The surface that this nanobody covers is made of short helices and the loops beside them, with acidic side chains set among nonpolar ones. It belongs to a halobacterial output domain-containing protein from the Natrialbaceae. Every complex here is a computer model, and every binding outcome is a prediction drawn from those models, not a measurement.

The target sequence is: MKSQTMRRECEQLSFRVIEAIADTMETDVIDLQPPLYSVIDPTALDLLFSGSGPIRVEFGYEGHTILVDADRTIAVDGTVYD

The nanobody starts as: QVQLQESGGGLVQPGGSLRLSCAASGSLSSNAILGWYRQPPGKQREWVATIDNKDKTNYADSVKGRFAISRDNAKNTVYLQMNDLKPEDTAVYYCNAFDSNGLSWGQGTQVTVSS

Predicted structure:
Amino acid sequence: MKSQTMRRECEQLSFRVIEAIADTMETDVIDLQPPLYSVIDPTALDLLFSGSGPIRVEFGYEGHTILVDADRTIAVDGTVYD
Amino acid sequence: QVQLQESGGGLVQPGGSLRLSCAASGSLSSNAILGWYRQPPGKQREWVATIDNKDKTNYADSVKGRFAISRDNAKNTVYLQMNDLKPEDTAVYYCNAFDSNGLSWGQGTQVTVSS
């Protein structure tokens, strides 16, 4: 069972996203191809969610659908990661 | 949080070698992934190599067999050994660190491969 609240508070959103992708694809982060940076900028992702407005981002990665909702909940193909 | 400083760039002839260094100052988390990227003239930044906290490495196809990434944990430094350099390797080379604190970039070091 994943540790939802504590992990989210201690990690930047972009890093939580890449870990969720790697977990869904059953591989190490370093083996992800292409690198996340070439698909979506991790710094830009973190900045989008630093403001006060409700932001929701959906993007594709190697046939998977990644959704980050306004409360920073991450879903990959509908599976929620916290 | 972490500050990254590259060094070792320069002008080299085709077939030559260079070793780039990237020193990290400040805190890296234990799960940091370190990497090298490059930006050729007039092109977007592209991935070159990565190394994780278990010393597992990965490389872009264009550099496999010619480039080797490594690190020295005691010095908090990552290296890129570049052999058999080609004019197509001409670029500004950036190191980066991606960990639970986010993504950090160095300032870049110029590598020029020209006869």

Residues are numbered sequentially along each chain, not by an antibody scheme. Swaps are always in the binder, and target residues are identified as such. Each design is made from the running best, initially the starting nanobody, and compared with it.

In CDR2, T50 rests on target I30. In CDR3, S100 lies against target E11 and forms a backbone-to-backbone hydrogen bond with target Q12. Is predicted binding lower or higher after T50→S and S100→Q?

Much higher, and this becomes the running best. Q100 keeps the old contacts and also reaches target F15, which binder N31 stops touching. S50 only grazes target I30. The longer glutamine may help by covering the aromatic ring, but the swaps arrive together, so neither can claim the gain.

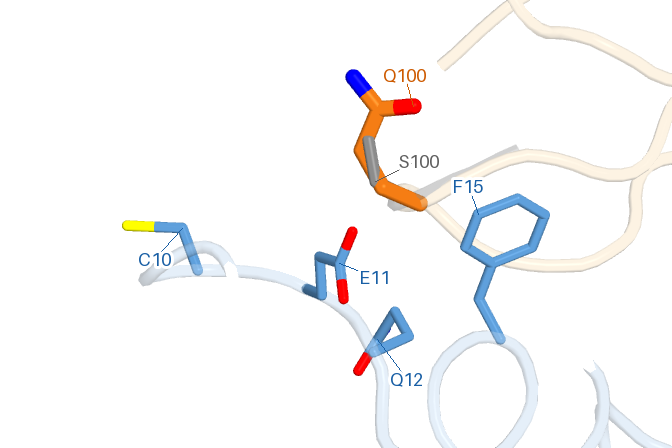
S100→Q beside target E11, Q12 and F15, with the old side chain gray, the new one orange and target residues blue. Only one of the repeated predictions is pictured each time, with dashes for its possible hydrogen bonds; the text goes by what most predictions agree on, which may be fewer bonds.

K56 in CDR2 forms salt bridges with target D28 and D31 and leans on target I30. G102 in CDR3 just brushes target Q12, S14 and D46. Is the nanobody predicted to be a worse binder after K56→R and G102→S?

Yes, far worse. No reliable complex emerges, so there are no new contacts to inspect. Arginine keeps the charge but changes its shape, while serine adds a side chain where the loop may need glycine's compactness or flexibility.

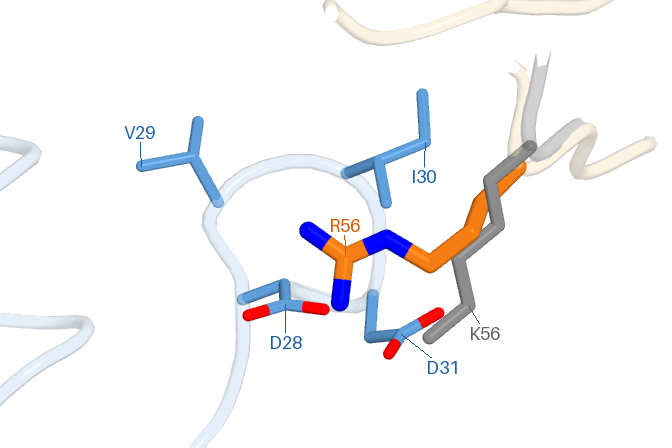
K56→R, overlaid on the earlier pose, near target D28, I30 and D31.

F98 in CDR3 nestles against target S14, F15, I18 and P42, and G102 sits lightly by target Q12, S14 and D46. Do F98→V and G102→A leave predicted affinity intact?

No, it drops sharply, and the model cannot place the binder with confidence. Valine is probably too short to fill the ring's largely nonpolar site, though losing the glycine could also matter.

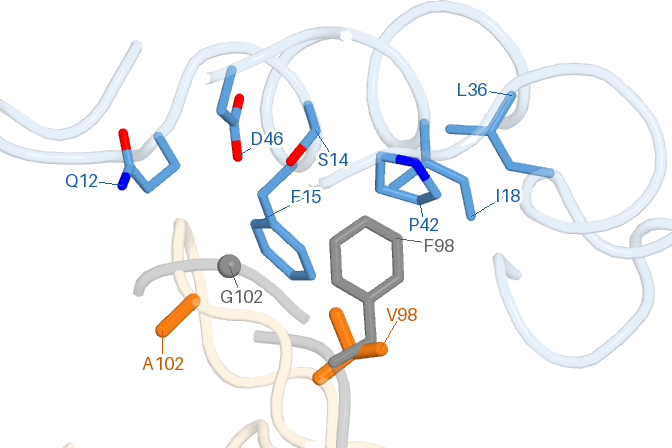
F98→V and G102→A, overlaid on the earlier pose, among target Q12, S14, F15, I18, P42 and D46.

S50 skims target I30, while L103 in CDR3 lies on target Y37 and P42. Relative to the running best, is the variant with S50→D and L103→M predicted to be tighter or looser?

Neither; it comes out about the same, and the running best stays. D50 now presses on target I30, and M103 keeps leucine's partners. Methionine is a similarly sized nonpolar residue, which plausibly explains the fit, although opposing effects of the two swaps could cancel.

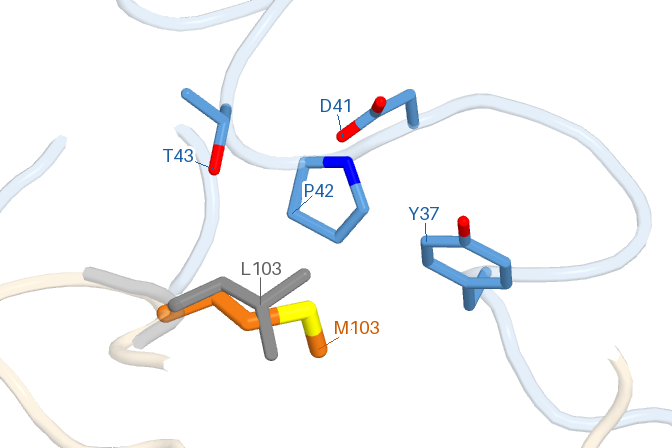
L103→M beside target Y37, P42 and T43.

D52 in CDR2 sits against target I30, and F98 against target S14, F15, I18 and P42. Do D52→F and F98→I do anything to predicted binding?

Yes, they weaken it greatly, leaving no trustworthy pose. Isoleucine is nonpolar but lacks phenylalanine's broad, flat face, so shape may count at 98. A bulky ring at 52 could also crowd CDR2.

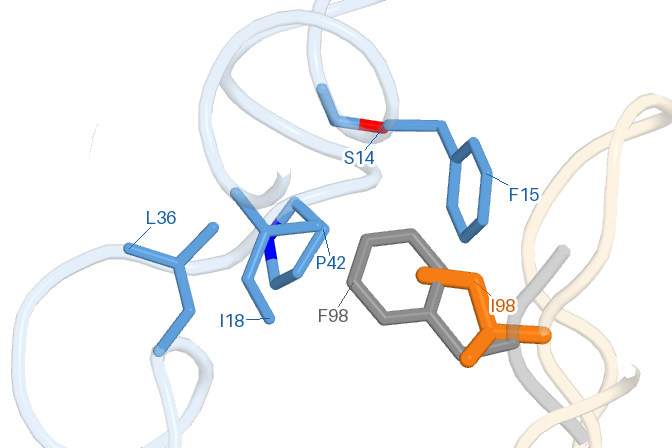
F98→I, overlaid on the earlier pose, with target S14, F15, I18 and P42.

S50 has only a glancing contact with target I30, and L103 covers target Y37 and P42. Which way do you predict S50→G and L103→R shift affinity?

Steeply downward, with no dependable pose. Arginine brings a charge to a patch of aromatic and proline rings, which is a likely cost. Glycine at 50 may also loosen the start of CDR2.

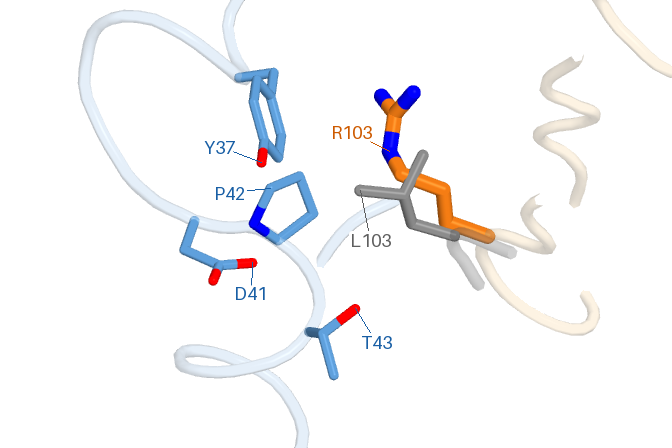
L103→R near target Y37, D41 and P42.

K56 pairs with target D28 and D31 and touches target I30, while F98 meets target S14, F15, I18 and P42. Is modelled binding lower or higher after K56→R and F98→Y?

Much lower. R56 keeps target I30 and the salt bridge to target D28, but loses the one to target D31. Y98 stays on target F15, I18 and P42 and hydrogen-bonds to target S14, including its backbone. New hydrogen bonds need not mean a net gain: burying the hydroxyl may cost more than they repay, or the lost salt bridge may be responsible.

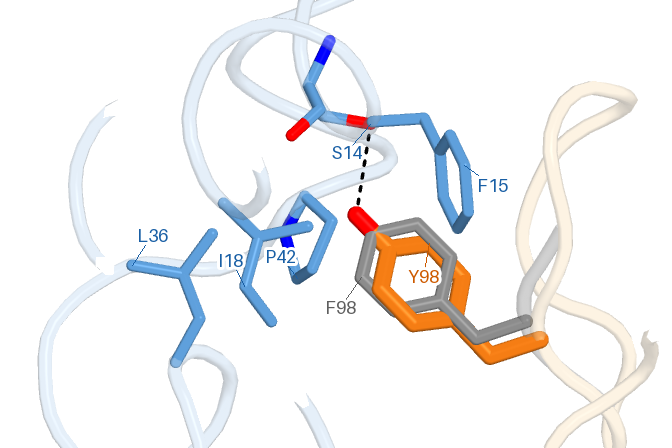
F98→Y among target S14, F15, I18 and P42.

I33 in CDR1 rests on target V29, and T57 in CDR2 scarcely meets target I30. Do I33→F and T57→S make a worse binder than the running best in the model?

Yes, by a wide margin, and no convincing complex forms. The larger ring may not fit where isoleucine meets valine. T57 has little contact to lose, though it could support the loop's shape.

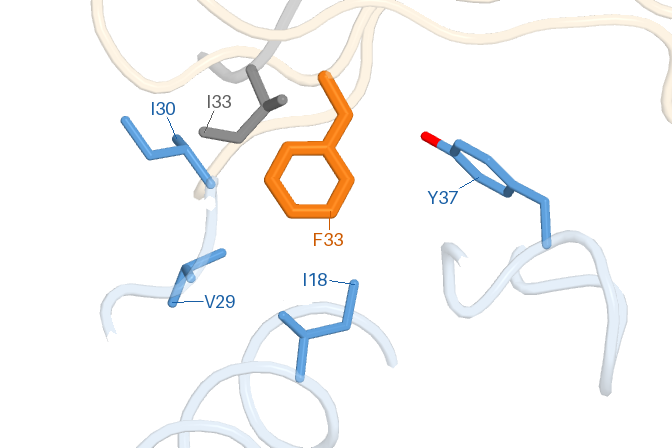
I33→F near target I18, V29, I30 and Y37.

K56 bridges target D28 and D31 beside target I30. Q100 lies along target E11 and F15, its backbone bonded to target Q12. Does predicted affinity survive K56→N and Q100→G intact?

No, it falls a long way, and the binder's placement becomes uncertain. Asparagine cannot form salt bridges, and glycine has no side chain to lay on target F15, so both loops probably lose some hold.

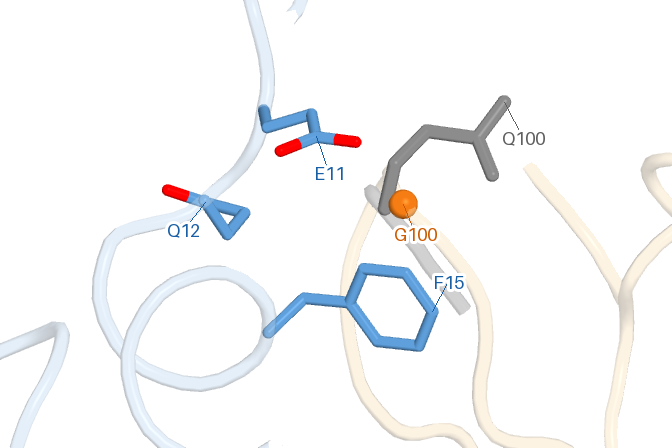
Q100→G, overlaid on the earlier pose, beside target E11, Q12 and F15.

D52 and K56 both touch target I30, and the lysine also pairs with target D28 and D31. Is the variant with D52→V and K56→R expected to bind more tightly or more loosely than the running best?

More loosely, a clear but smaller loss than the earlier ones. V52 keeps the contact with target I30. R56 retains the salt bridges and lies against target D28, but leaves target I30. Charge alone may therefore not be enough at 56, or the aspartate at 52 may help organize CDR2.

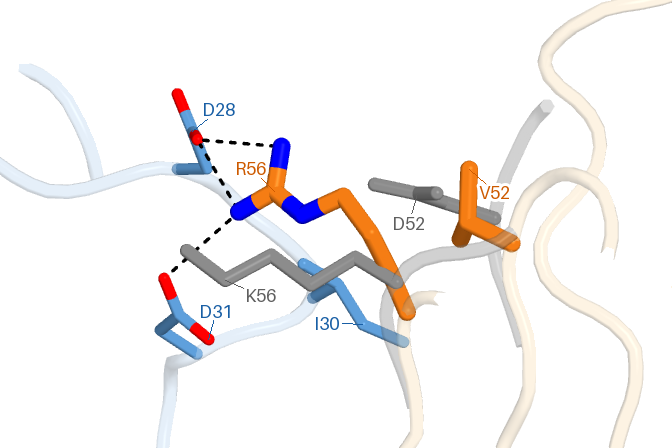
D52→V and K56→R with target D28, I30 and D31.

With D52 still on target I30, and K56 on target I30, D28 and D31, do D52→A and K56→N have any effect on computed binding?

Yes, they weaken it severely. A52 still touches target I30, but N56 only brushes target D31, and binder N58 loses its hydrogen bond to the backbone of target I30. The vanished salt bridges are the likeliest cause, since a short, neutral amide cannot offset the acidic patch.

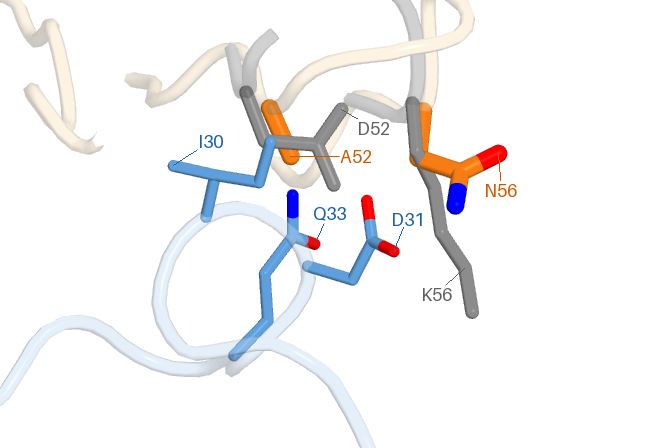
K56→N and D52→A near target I30, D31 and Q33, with the old binder overlaid on the new pose.

T57 lies at the edge of target I30, and L103 sits on target Y37 and P42. In which direction should T57→S and L103→W move predicted affinity?

Plainly downward. S57 remains marginal. W103 keeps target P42 and hydrogen-bonds to target S14, but leaves target Y37, while binder F98 loses target P42. The large indole seems to disturb its neighbor's packing, although the serine may contribute to the loss.

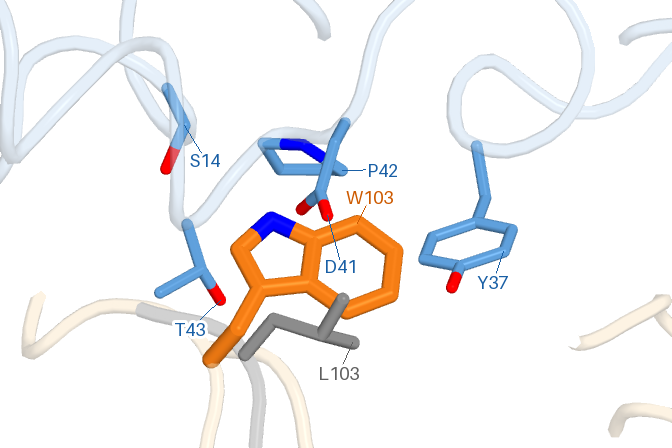
L103→W beside target S14, Y37 and P42.

N101 in CDR3 makes only faint contact with target Q12, and L103 rests on target Y37 and P42. Is predicted binding lower or higher after N101→G and L103→M?

Clearly higher, and both swaps pass into the running best. G101 and M103 keep the old contacts, and binder N31 returns to target F15. The swapped residues' contacts do not explain the gain. Glycine may ease the CDR3 turn, but methionine's earlier neutral showing came with another swap, so the credit remains shared.

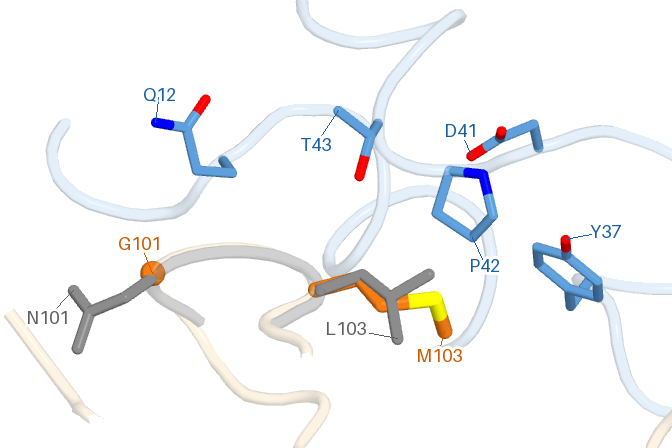
N101→G and L103→M with target Q12, Y37 and P42.

N31 in CDR1 touches target F15, while G102 grazes target Q12, S14 and D46. Is the nanobody expected to be a worse binder after N31→H and G102→S?

Yes, much worse, with no credible pose. Histidine may crowd target F15. However, every design that replaces G102 has lost its pose, which suggests that this position tolerates a side chain poorly.

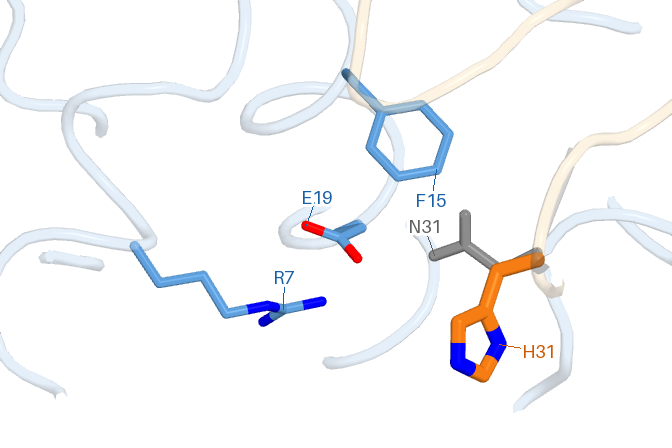
N31→H, overlaid on the earlier pose, near target R7, F15 and E19.

D52 and N58 in CDR2 both lie against target I30, and N58 hydrogen-bonds to its backbone. Do D52→I and N58→T leave modelled affinity intact?

No, it drops heavily. Both new residues touch target I30, as binder S50 now does, but the hydrogen bond is gone. In CDR1, N31 loses target F15 and I33 loses a contact with target I30. The branched side chains may shift how the whole binder sits.

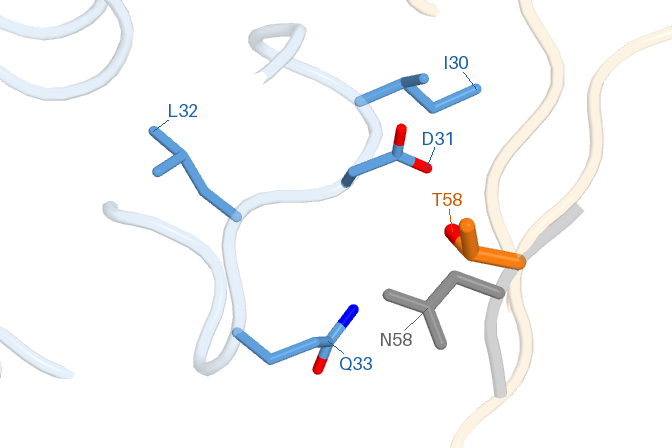
N58→T beside target I30, D31 and Q33.

N31 and F98 share target F15, and F98 also reaches target S14, I18 and P42. Compared with the running best, do N31→A and F98→P give a tighter or looser predicted binder?

Far looser, and the model settles on no reliable arrangement. Proline removes the aromatic ring and constrains the CDR3 backbone, probably a greater disruption than trimming N31.

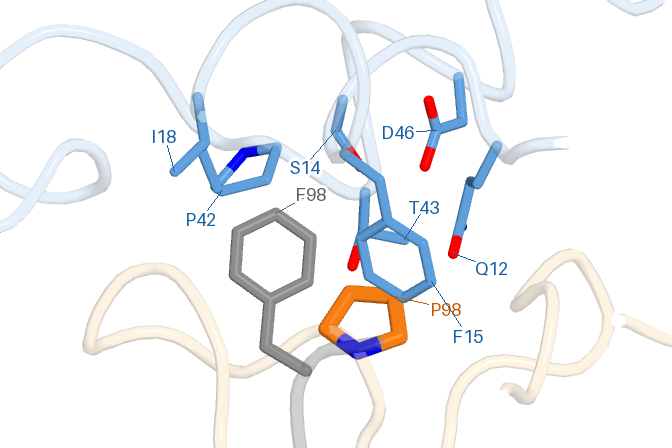
F98→P among target S14, F15, I18 and P42.

N58 touches target I30 and hydrogen-bonds to its backbone, while D99 in CDR3 barely reaches target F15. Do N58→A and D99→S change predicted binding at all?

Yes, they clearly strengthen it, and this becomes the running best. A58 only skims target I30 and Q33, S99 stays peripheral, and binder S50 settles against target I30. The hydrogen bond is evidently dispensable here. A smaller residue at 58 may let CDR2 seat better, or removing a negative charge at 99 may reduce repulsion from this acidic target.

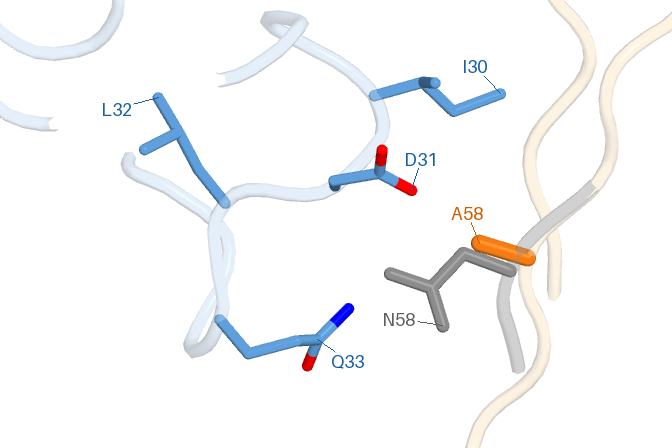
N58→A beside target I30, D31 and Q33.

D52 rests on target I30, close to the like charge of target D28. F98 now contacts target L36 as well as S14, F15, I18 and P42. Predict the direction in which D52→E and F98→I shift affinity.

Sharply downward, with no well-defined pose. Glutamate could carry the negative charge nearer to target D28. Isoleucine at 98 has now fared badly alongside different swaps, which strengthens the case that the ring matters.

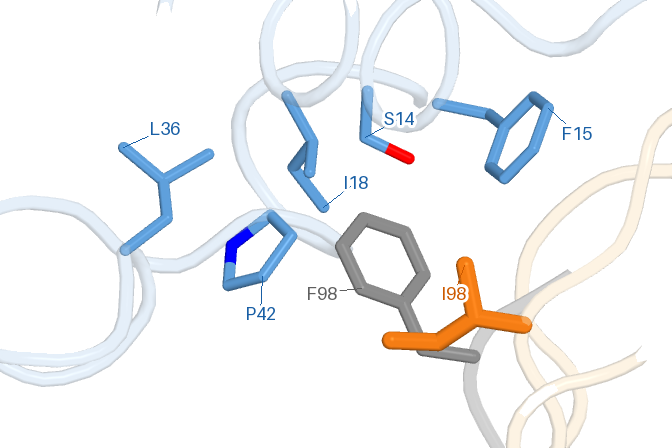
F98→I among target S14, F15, I18, L36 and P42.

S50 sits against target I30, and A58 lightly touches target I30 and Q33. Is computed binding lower or higher after S50→T and A58→L?

Much lower. Both new side chains press on target I30, and binder M103 gains a backbone hydrogen bond with target T43, but binder K56 loses its salt bridge to target D28. Extra bulk around target I30 probably nudges CDR2 out of position.

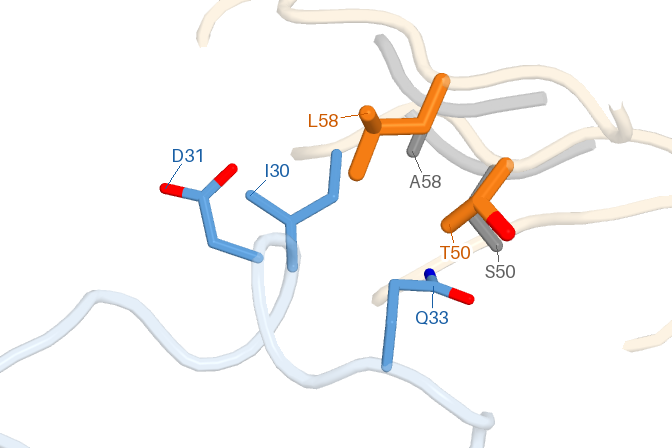
S50→T and A58→L with target I30, D31 and Q33.

The best design overall is the one that introduces N58→A and D99→S, and it also carries T50→S, S100→Q, N101→G and L103→M. It has a confidently modelled interface and is predicted to bind far better than the starting nanobody.

Its sequence is: QVQLQESGGGLVQPGGSLRLSCAASGSLSSNAILGWYRQPPGKQREWVASIDNKDKTAYADSVKGRFAISRDNAKNTVYLQMNDLKPEDTAVYYCNAFSQGGMSWGQGTQVTVSS

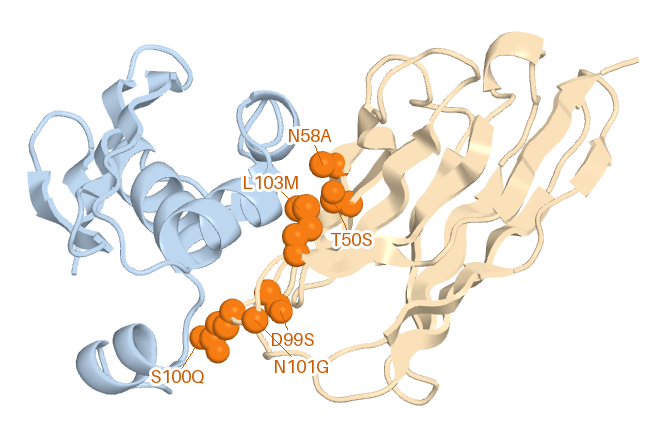
The final complex, with the target pale blue, the binder pale orange and the side chains that differ from the start as orange spheres.

Because the swaps all come in pairs, what this target wants is inferred from patterns across designs. The predictions favor phenylalanine at binder position 98, set against target S14, F15, I18, L36 and P42. They also favor lysine at 56, pairing with target D28 and D31 while lying on target I30. Every design that replaces either fares worse, even with tyrosine or arginine.

Around these anchors, the models favor glutamine at 100 reaching target F15, glycines at 101 and 102, and a medium nonpolar residue, methionine or leucine, at 103 on target Y37 and P42. Near target I30, the best combination is serine at 50 and alanine at 58, with aspartate kept at 52 despite nearby target D28. Neutral serine suits 99. Binder N31 and I33 hold target F15 and V29. The framework contributes too, though no swap tests it: binder Y37, R45 and W105 surround target Y37, and binder W47 covers target Q33 and P35.

The predictions argue against losing the ring at 98 or the charge at 56, adding a side chain at 102, placing a charged or very large residue at 103, and adding bulk around target V29 and I30. They also caution against trading well-fitted packing for an extra hydrogen bond.